Target: ribosome maturation factor RimM from Balneolaceae, with the sequence MVRDANTSPFTAIGHIVRSHGLHGELKVQINPEFINNFESVSLVYLQNDRGDFYPRRINEIRTEGKGNSISFFAHFDSVADRNSADLLKNRSLYVENRVAEQIFEDPDADNESLLDFEVINDSGESLGLVIDVMDQGVQTLITVATTKGSLLIPVVDEYISDIDDQNQRIFCHNLEQLEGL
Starting binder: SPDSNIRGDLEAMGEYFKRMLGVTPEEFAEFERRLAKARAENRGEPDHVVLDAVYEKFYDEMKALKAQ

In silico complex, binder last:
């Protein structure tokens, strides 16, 4: 983003996919960097055909699913039924730049959030701590400092059965299939 | 009340008008009067359609006025 004082005061965070149900709910798709904090948003802006922004108050956000498959359903104060909701299909959702900065999470931030997690195998044995997290595009790799050296583990369901954020533990399995065991 | 379903939008519009255009409380009261009239004249329209139409006209007028 250019740091020009004349740039737009608004950041696009997603868009309205379609109406949902009969009472004005809207399915919305939120960009990856805002997904984790979108539920805290109570005010968005829509843009008209001339490029002007106007506010739209959210009174409720309902979610379905988890993680990257999470779906959001927003209800706007002034949108009471399906006919009203249908008029908003495909509209982009914006927030003020200051709000975007507050709700932004670098999609790669999870790489650093896993540092120092204890890695436990399917026998309950601790292999060591995560000492590095690397992003290789479509997958994340963690490096575990074991007693015999570094072990690289892709963070995918094939090898990772659970991540316990509260206790900073990663449960893994199938590790015999990896180089550098 | 019939006005409760637009109150959140109206509050946000007032804050935005004040911060971005310097709209005074007296000027915002005129916006509210225009909105009340438009809602009465357009009972069949969705609330967000009526609200946004009045907002757009008022925004254009304030932007032009404040640019002088």
């Amino acid at each position: 983003m250019v740091r020009d004082a004349n740039t737009s005061p608004f950041t696009a965070i997603g868009h309205i996919v379609r109406s949902h149900g009969l009472h004005g709910e809207l399915k919305v798709q939120i960009n990856p960097e805002f997904i984790n904090n979108f539920e805290s948003v109570s005010l968005v802006y829509l843009q008209n055909d001339r490029g002007d922004f106007y506010p739209r108050r959210i009174n409720e956000i309902r979610t379905e699913g988890k993680g990257n498959s999470i779906s959001f359903f927003a209800h706007f104060d002034s949108v009471a039924d399906r006919n009203s909701a249908d008029l908003l299909k495909n509209r982009s959702l914006y927030v003020e730049n200051r709000v975007a900065e507050q709700i932004f999470e670098d999609p790669d931030a999870d790489n650093e959030s896993l540092l120092d997690f204890e890695v436990i195998n399917d026998s309950g044995e601790s292999l060591g701590l995560v000492i590095d997290v690397m992003d290789q595009g479509v997958q994340t790799l963690i490096t575990v400092a074991t007693t015999k050296g570094s072990l690289l583990i892709p963070v995918v369901d094939e090898y990772i059965s659970d991540i316990d954020d509260q206790n900073q533990r990663i449960f893994c399995h199938n590790l015999e299939q990896l180089e550098g065991l | 009340s019939p006005d409760s379903n637009i109150r959140g939008d109206l509050e946000a519009m007032g804050e935005y008008f004040k911060r971005m255009l310097g709209v005074t409380p007296e000027e915002f009261a005129e916006f509210e009067r225009r909105l009340a009239k438009a809602r009465a004249e357009n009972r069949g329209e969705p609330d967000h359609v009526v609200l946004d139409a009045v907002y757009e006209k008022f925004y254009d007028e304030m932007k032009a006025l404040k640019a002088q």

Every structure and every verdict below comes from computation on modelled interfaces; nothing has been measured, and whether any of these designs really binds is unknown.

Evaluate Tyr16Trp/Pro46Ile/Leu51Arg, set against the starting design: better binder, worse binder, or equivalent?

Prediction: Worse binder, by a wide margin. In the starting design, binder Tyr16 on helix 1 lies against target Phe10 and Tyr45. Pro46, in the loop before helix 3, rests on target Ser84, and Leu51 on helix 3 only grazes target Arg56. The model can't place the new candidate with confidence, so its contacts can't be read. One plausible factor is Leu51Arg, which brings a positive charge towards the positive Arg56, but the three changes can't be separated. The starting design remains the running best.

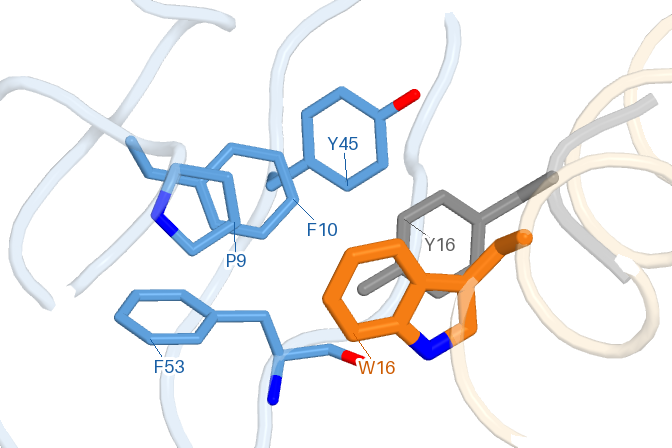
Tyr16Trp in close-up, with the old side chain gray, the new one orange and target residues Pro9, Phe10, Tyr45 and Phe53 blue. The close-ups each come from a single predicted structure, whose polar contacts are dashed; the text counts only contacts that most of the models share.

Does Arg19Val/Asp52Leu hurt the binder's binding?

Prediction: Yes, it hurts binding badly. Arg19 on helix 1 forms a salt bridge with target Glu96. Asp52 on helix 3 forms another with target Arg56 and also touches target Tyr54. Valine and leucine carry no charge, so neither salt bridge can survive, which probably contributes to the loss. Again the model gives no trustworthy placement, and the share of each change is unknown. The running best is unchanged.

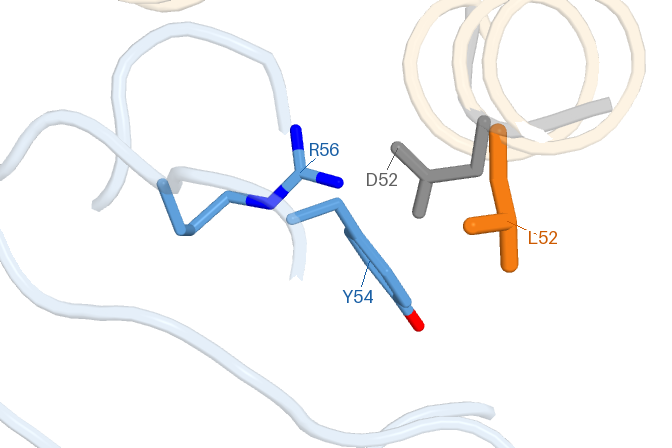
Asp52Leu, laid onto the earlier design's pose, with target residues Tyr54 and Arg56.

Does the Pro46His/Glu56Gln/Tyr59Ile variant bind the target less well than the running best?

Prediction: Yes, less well, though this is a plain loss and not a collapse. His46 shifts from target Ser84 to its neighbor Asn83. On helix 3, Glu56 had only light contact with target Asn48 and Tyr54, while Gln56 lies against target Arg50. Position 59, also on helix 3, goes from no steady contact to a faint one with target Asp52. Elsewhere, binder His48 loses its contact with target Val79. Glutamine is neutral, so it can't pair with Arg50 by charge; that may matter, but the contacts don't settle which change costs most. The running best stays.

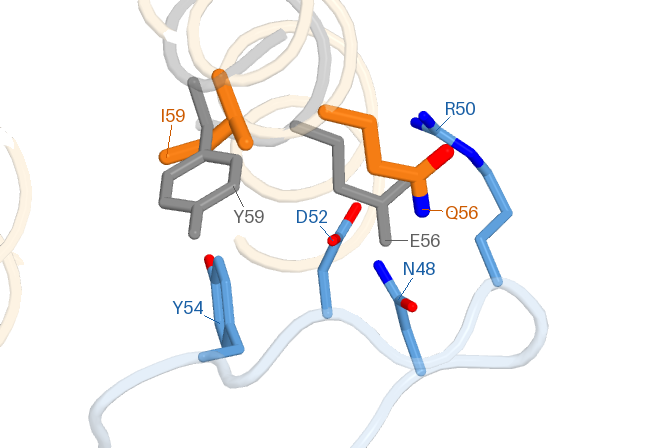
Glu56Gln and Tyr59Ile beside target residues Asn48, Arg50, Asp52 and Tyr54.

Assess whether the Gly8Glu/Asp9Gln/Pro46Ser variant is likely to gain or lose affinity for the target.

Prediction: Likely to lose affinity, and heavily. Gly8 and Asp9 sit side by side on helix 1. The backbone of Gly8 hydrogen-bonds to target Asp77. Asp9 does more: it has a salt bridge with target Arg56 and hydrogen bonds to Ser78 and to the backbone of Arg57, though its negative charge also sits close to that of Asp77. Pro46 rests on target Ser84. Gly8Glu adds a negative charge beside Asp77, a likely source of repulsion. No reliable pose emerges, and the three changes remain entangled. The running best is kept.

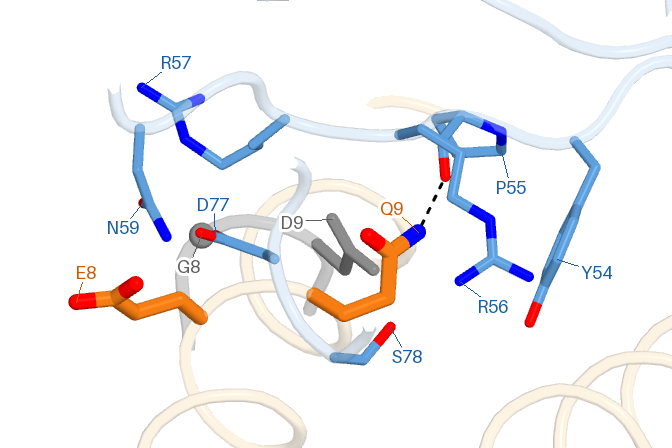
Gly8Glu and Asp9Gln, with target residues Tyr54, Pro55, Arg56, Arg57, Asn59, Asp77 and Ser78.

Would you be able to tell me whether Asp47Glu/Tyr59Trp damages the interface between this binder and the target?

Prediction: No, it likely benefits binding. Both changes are on helix 3, and both are mild in character: Glu47 keeps the negative charge of Asp47, and Trp59 keeps the aromatic nature of Tyr59. Residue 47 grazes target Ser78 before and after, and residue 59 has no steady contact with the target in either version. The listed contacts therefore don't explain the gain. Both changes are carried forward, and this candidate becomes the running best.

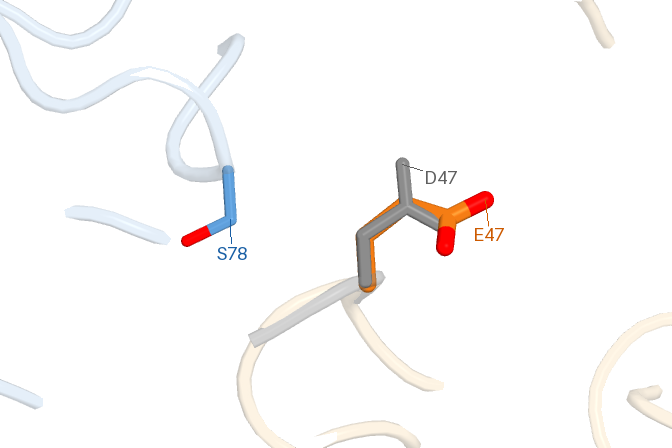
Asp47Glu beside target residue Ser78.

Evaluate Pro46Val/Glu56Asn: better binder, worse binder, or equivalent?

Prediction: Worse binder, by a wide margin. In the running best, Pro46 touches target Ser84 and Leu87. Glu56 now has a salt bridge with target Arg50 and a hydrogen bond to Tyr54, despite lying near the negative Asp52. Asparagine is shorter and uncharged, so the salt bridge to Arg50 is lost, a likely part of the problem. The variant can't be placed with confidence, and Pro46Val may share the blame. Neither change is kept.

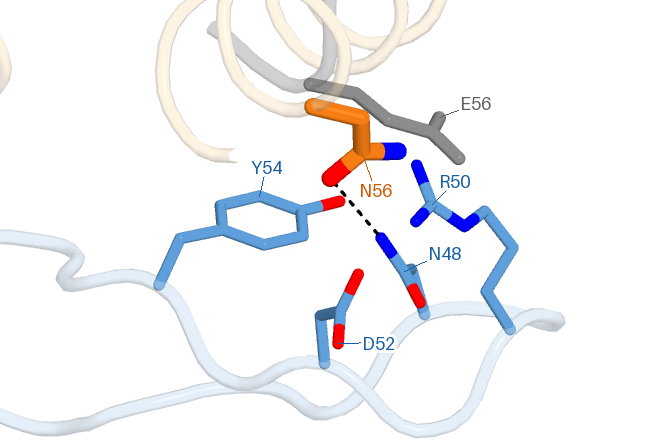
Glu56Asn, with target residues Asn48, Arg50, Asp52 and Tyr54.

Does Asp9Ile/Ala12Met hurt the binder's binding?

Prediction: Yes, it hurts binding severely. Asp9 still holds its salt bridge with target Arg56 and its hydrogen bonds to Ser78 and the Arg57 backbone. Ala12, further along helix 1, sits against target Leu43 and Pro55. Isoleucine has neither charge nor a polar group, so its side chain can't replace any of Asp9's polar contacts; that is probably costly. Methionine is also much larger than alanine, and the model doesn't isolate its effect or offer a dependable pose. The running best stands.

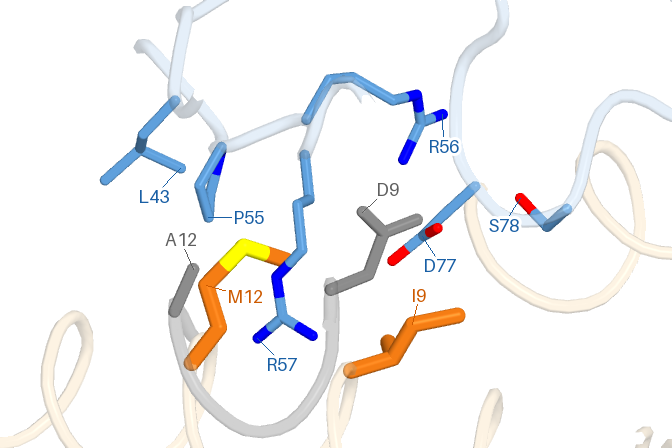
Asp9Ile and Ala12Met, with target residues Leu43, Pro55, Arg56, Arg57, Asp77 and Ser78.

Does the Asp9Ser/Met13Ile variant bind the target less well than the running best?

Prediction: No, it binds better. Ser9 gives up the salt bridge with target Arg56 but keeps the hydrogen bond to the Arg57 backbone, and it now hydrogen-bonds to Asp77. Residue 13, also on helix 1, stays against target Pro55 as isoleucine. Nearby, binder Ile6 and Glu47 settle against target Ser78, and Tyr16 reaches Pro55. Removing a negative charge beside Asp77 may be what helps, though Met13Ile came along with it. Both changes are carried into the new running best.

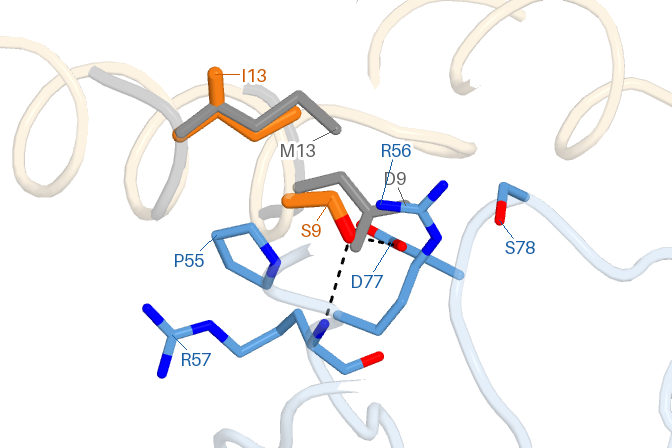
Asp9Ser and Met13Ile, with target residues Pro55, Arg56, Arg57, Asp77 and Ser78.

Assess whether the Leu51Met/Glu56Leu variant is likely to gain or lose affinity for the target.

Prediction: Likely to lose affinity, by a large amount. Leu51 lies against target Arg56, whereas Met51 makes only slight contact there and with Ser78. Glu56 has hydrogen bonds to target Asn48 and Tyr54 and a salt bridge with Arg50; Leu56 keeps only a nonpolar contact with Arg50. The loss of charge and polarity at 56 is a reasonable suspect. Ala12 also loses target Leu43, and His48 loses its backbone-to-backbone hydrogen bond with Ser78. The running best doesn't change.

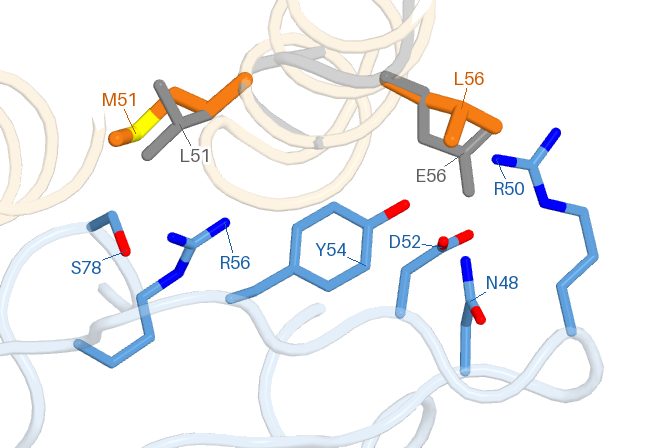
Leu51Met and Glu56Leu, with target residues Asn48, Arg50, Asp52, Tyr54, Arg56 and Ser78.

Would you be able to tell me whether Glu47Lys/His48Tyr damages the interface between this binder and the target?

Prediction: Yes, binding likely suffers, and greatly. At the start of helix 3, His48 touches target Val79, Ser84, Leu87 and Leu88 and hydrogen-bonds to the Ser84 backbone. Tyr48 keeps three of those neighbors but loses Val79 and the hydrogen bonds. Lys47 has a weaker hold on Ser78 than Glu47 had. Further away, Asn5 loses its backbone hydrogen bond with Ser78, and Glu56 its salt bridge with Arg50. Ser4 gains a hydrogen bond to the Asp77 backbone, evidently too little to compensate. The running best stays in place.

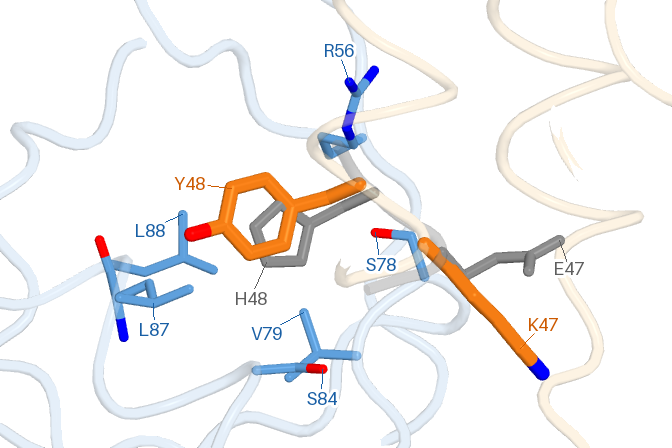
Glu47Lys and His48Tyr, with target residues Arg56, Ser78, Val79, Ser84, Leu87 and Leu88.

Evaluate Ile6Asn/Ile13Phe: better binder, worse binder, or equivalent?

Prediction: Worse binder, by a wide margin. Both residues are on helix 1: Ile6 rests on target Ser78 and Ile13 on target Pro55. Asparagine is polar where isoleucine was greasy, and phenylalanine is bulkier, so either change may disturb the fit. With no credible pose for the variant, the two can't be told apart. Both isoleucines stay in the running best.

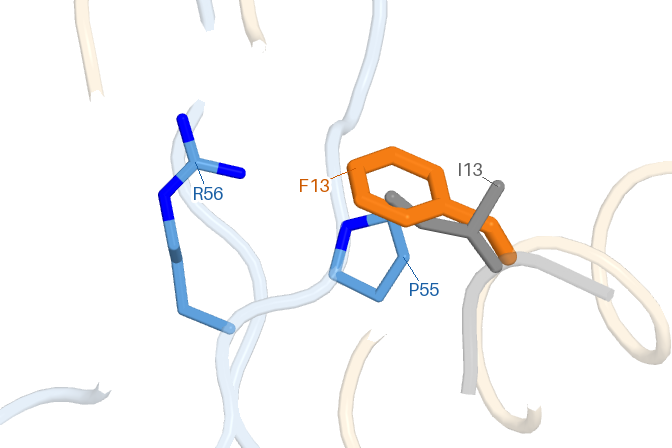
Ile13Phe, with target residues Pro55 and Arg56.

Does Asp3Ser/His48Ile hurt the binder's binding?

Prediction: No, binding is essentially unchanged. Residue 3, near the start of helix 1, goes from no steady contact to a slight brush with target Ala80. Ile48 keeps only Leu88 of His48's neighbors and loses the hydrogen bonds to Ser78 and the Ser84 backbone. Asn5 loses its bond with Ser78 too, and Ala12 its contact with Leu43. On contacts alone a loss would seem likely, so they don't explain this result. With no gain, the running best is retained, including Asp3 and His48.

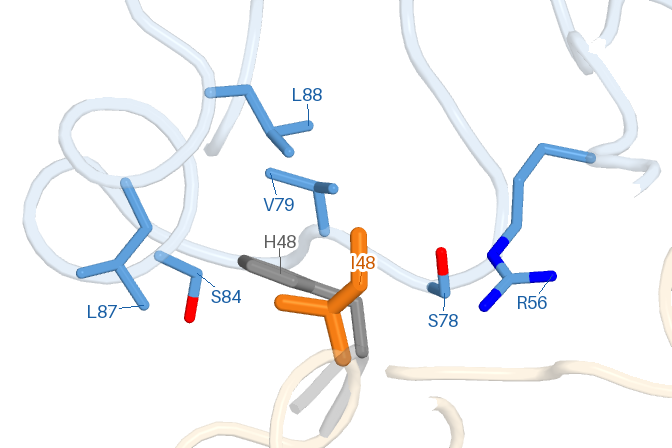
His48Ile, with target residues Arg56, Ser78, Val79, Ser84, Leu87 and Leu88.

Does the Ala12Gln/Leu51Met/Glu56Ile variant bind the target less well than the running best?

Prediction: Yes, far less well. Ala12 touches target Leu43, Leu51 lies against Arg56, and Glu56 holds its salt bridge with Arg50 and hydrogen bonds to Asn48 and Tyr54. Isoleucine can't supply that charge or those hydrogen bonds, which probably hurts. Glutamine is also larger and more polar than alanine. The model finds no secure placement, so the damage can't be divided among the three. The running best holds.

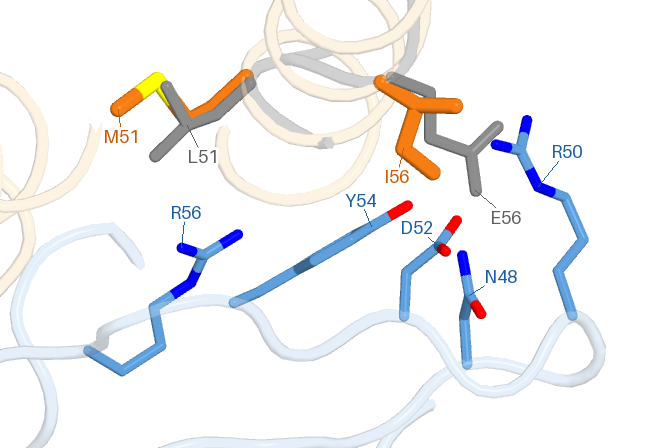
Leu51Met and Glu56Ile, laid onto the earlier design's pose, with target residues Asn48, Arg50, Asp52, Tyr54 and Arg56.

Assess whether the Gly8Trp/Ser9Arg/Glu47Ala variant is likely to gain or lose affinity for the target.

Prediction: Likely to lose affinity, to a large degree. The backbones of Gly8 and Ser9 both hydrogen-bond to target Asp77, and the Ser9 side chain bonds to the Arg57 backbone. Glu47 sits against Ser78. Tryptophan and arginine are far larger than the residues they replace, so crowding is a fair guess. The pose is unreliable, and the part played by Glu47Ala is unknown. All three original residues remain.

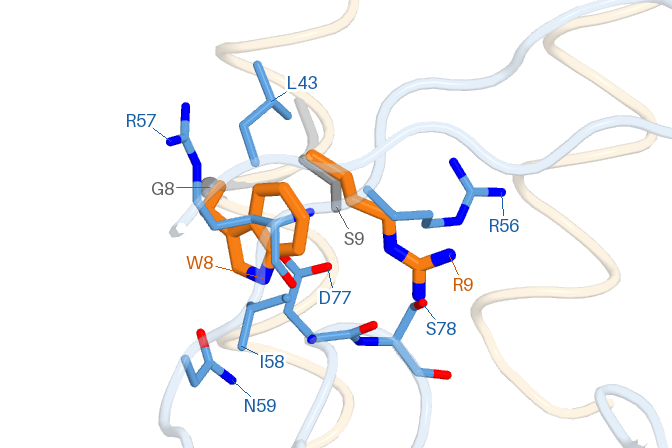
Gly8Trp and Ser9Arg, laid onto the earlier design's pose, with target residues Leu43, Arg56, Arg57, Ile58, Asn59, Asp77 and Ser78.

Would you be able to tell me whether Arg7Lys/Asp52Ser damages the interface between this binder and the target?

Prediction: Yes, binding likely suffers, and severely. Residue 7 on helix 1 grazes target Asp77 either way, keeping its positive charge. Asp52 has a salt bridge with target Arg56 and touches Tyr54; Ser52 hydrogen-bonds to both. Serine has no charge, so the salt bridge is gone, and the new hydrogen bonds apparently don't make up for it. The running best keeps Arg7 and Asp52.

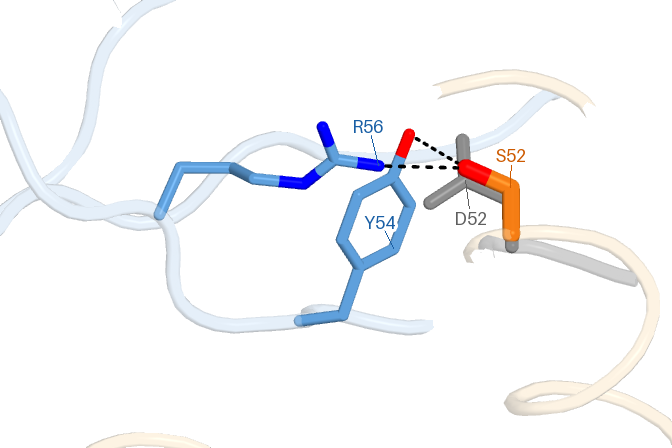
Asp52Ser, with target residues Tyr54 and Arg56.

Evaluate Gly14Gln/Met20Glu/Pro46Ala: better binder, worse binder, or equivalent?

Prediction: Better binder. Residues 14 and 20, both on helix 1, have no steady contact with the target before or after. Ala46 stays on target Ser84 but loses Leu87, and Asn5 loses its backbone hydrogen bond with Ser78. Nothing in these contacts accounts for the gain, and it can't be assigned to any one change. All three are carried forward.

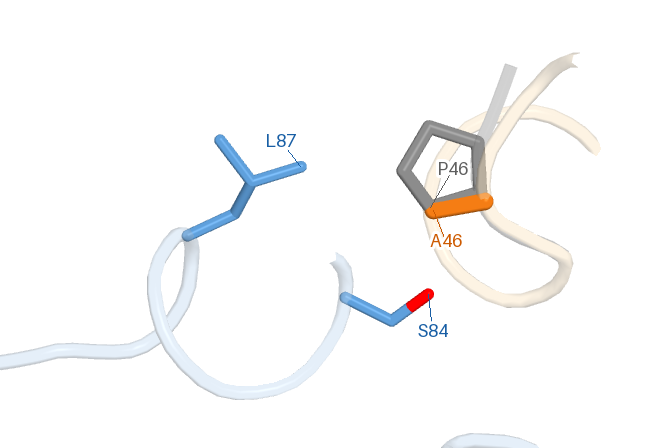
Pro46Ala, with target residues Ser84 and Leu87.

This last candidate is the overall best, predicted to bind far better than the starting design. It carries Asp9Ser/Met13Ile/Gly14Gln/Met20Glu/Pro46Ala/Asp47Glu/Tyr59Trp: SPDSNIRGSLEAIQEYFKRELGVTPEEFAEFERRLAKARAENRGEAEHVVLDAVYEKFWDEMKALKAQ

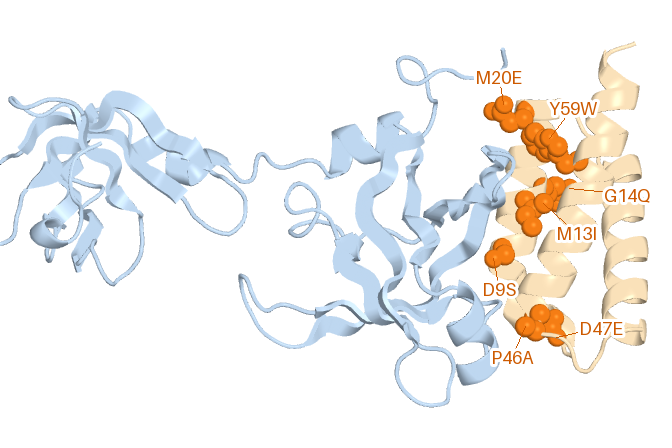
The whole final complex, with the target pale blue, the binder pale orange and the side chains that differ from the start shown as orange spheres.

What does this target want from a binder? The predictions favor a helix 1 that stays slim where it meets Asp77 and Arg57: glycine at 8 and a small polar residue, serine, at 9. Larger residues at these two positions appear only in failed combinations. Alanine at 12 and isoleucine at 6 and 13 suit the neighboring surface, while Tyr16 covers target Phe10, Tyr45 and Pro55.

Charge matters on the flanks. The predictions favor keeping Arg19 for Glu96, Asp52 for Arg56, and Glu56 near Arg50, Asn48 and Tyr54. Every neutral replacement tried at 52 or 56 belonged to a weaker candidate, though always alongside other changes. Leu51 is also best left alone: arginine and methionine there both came with large predicted losses.

Other positions call for more doubt. Alanine at 46 is in the best design, while isoleucine, histidine, serine and valine there came in weaker combinations. At 48, isoleucine came through without a predicted loss but tyrosine, paired with Glu47Lys, did not, so histidine is a sensible choice and not a proven need. The safest reading is to keep the charged pairs, avoid bulk beside Asp77, and remember that some predicted gains came from changes that scarcely touch the target.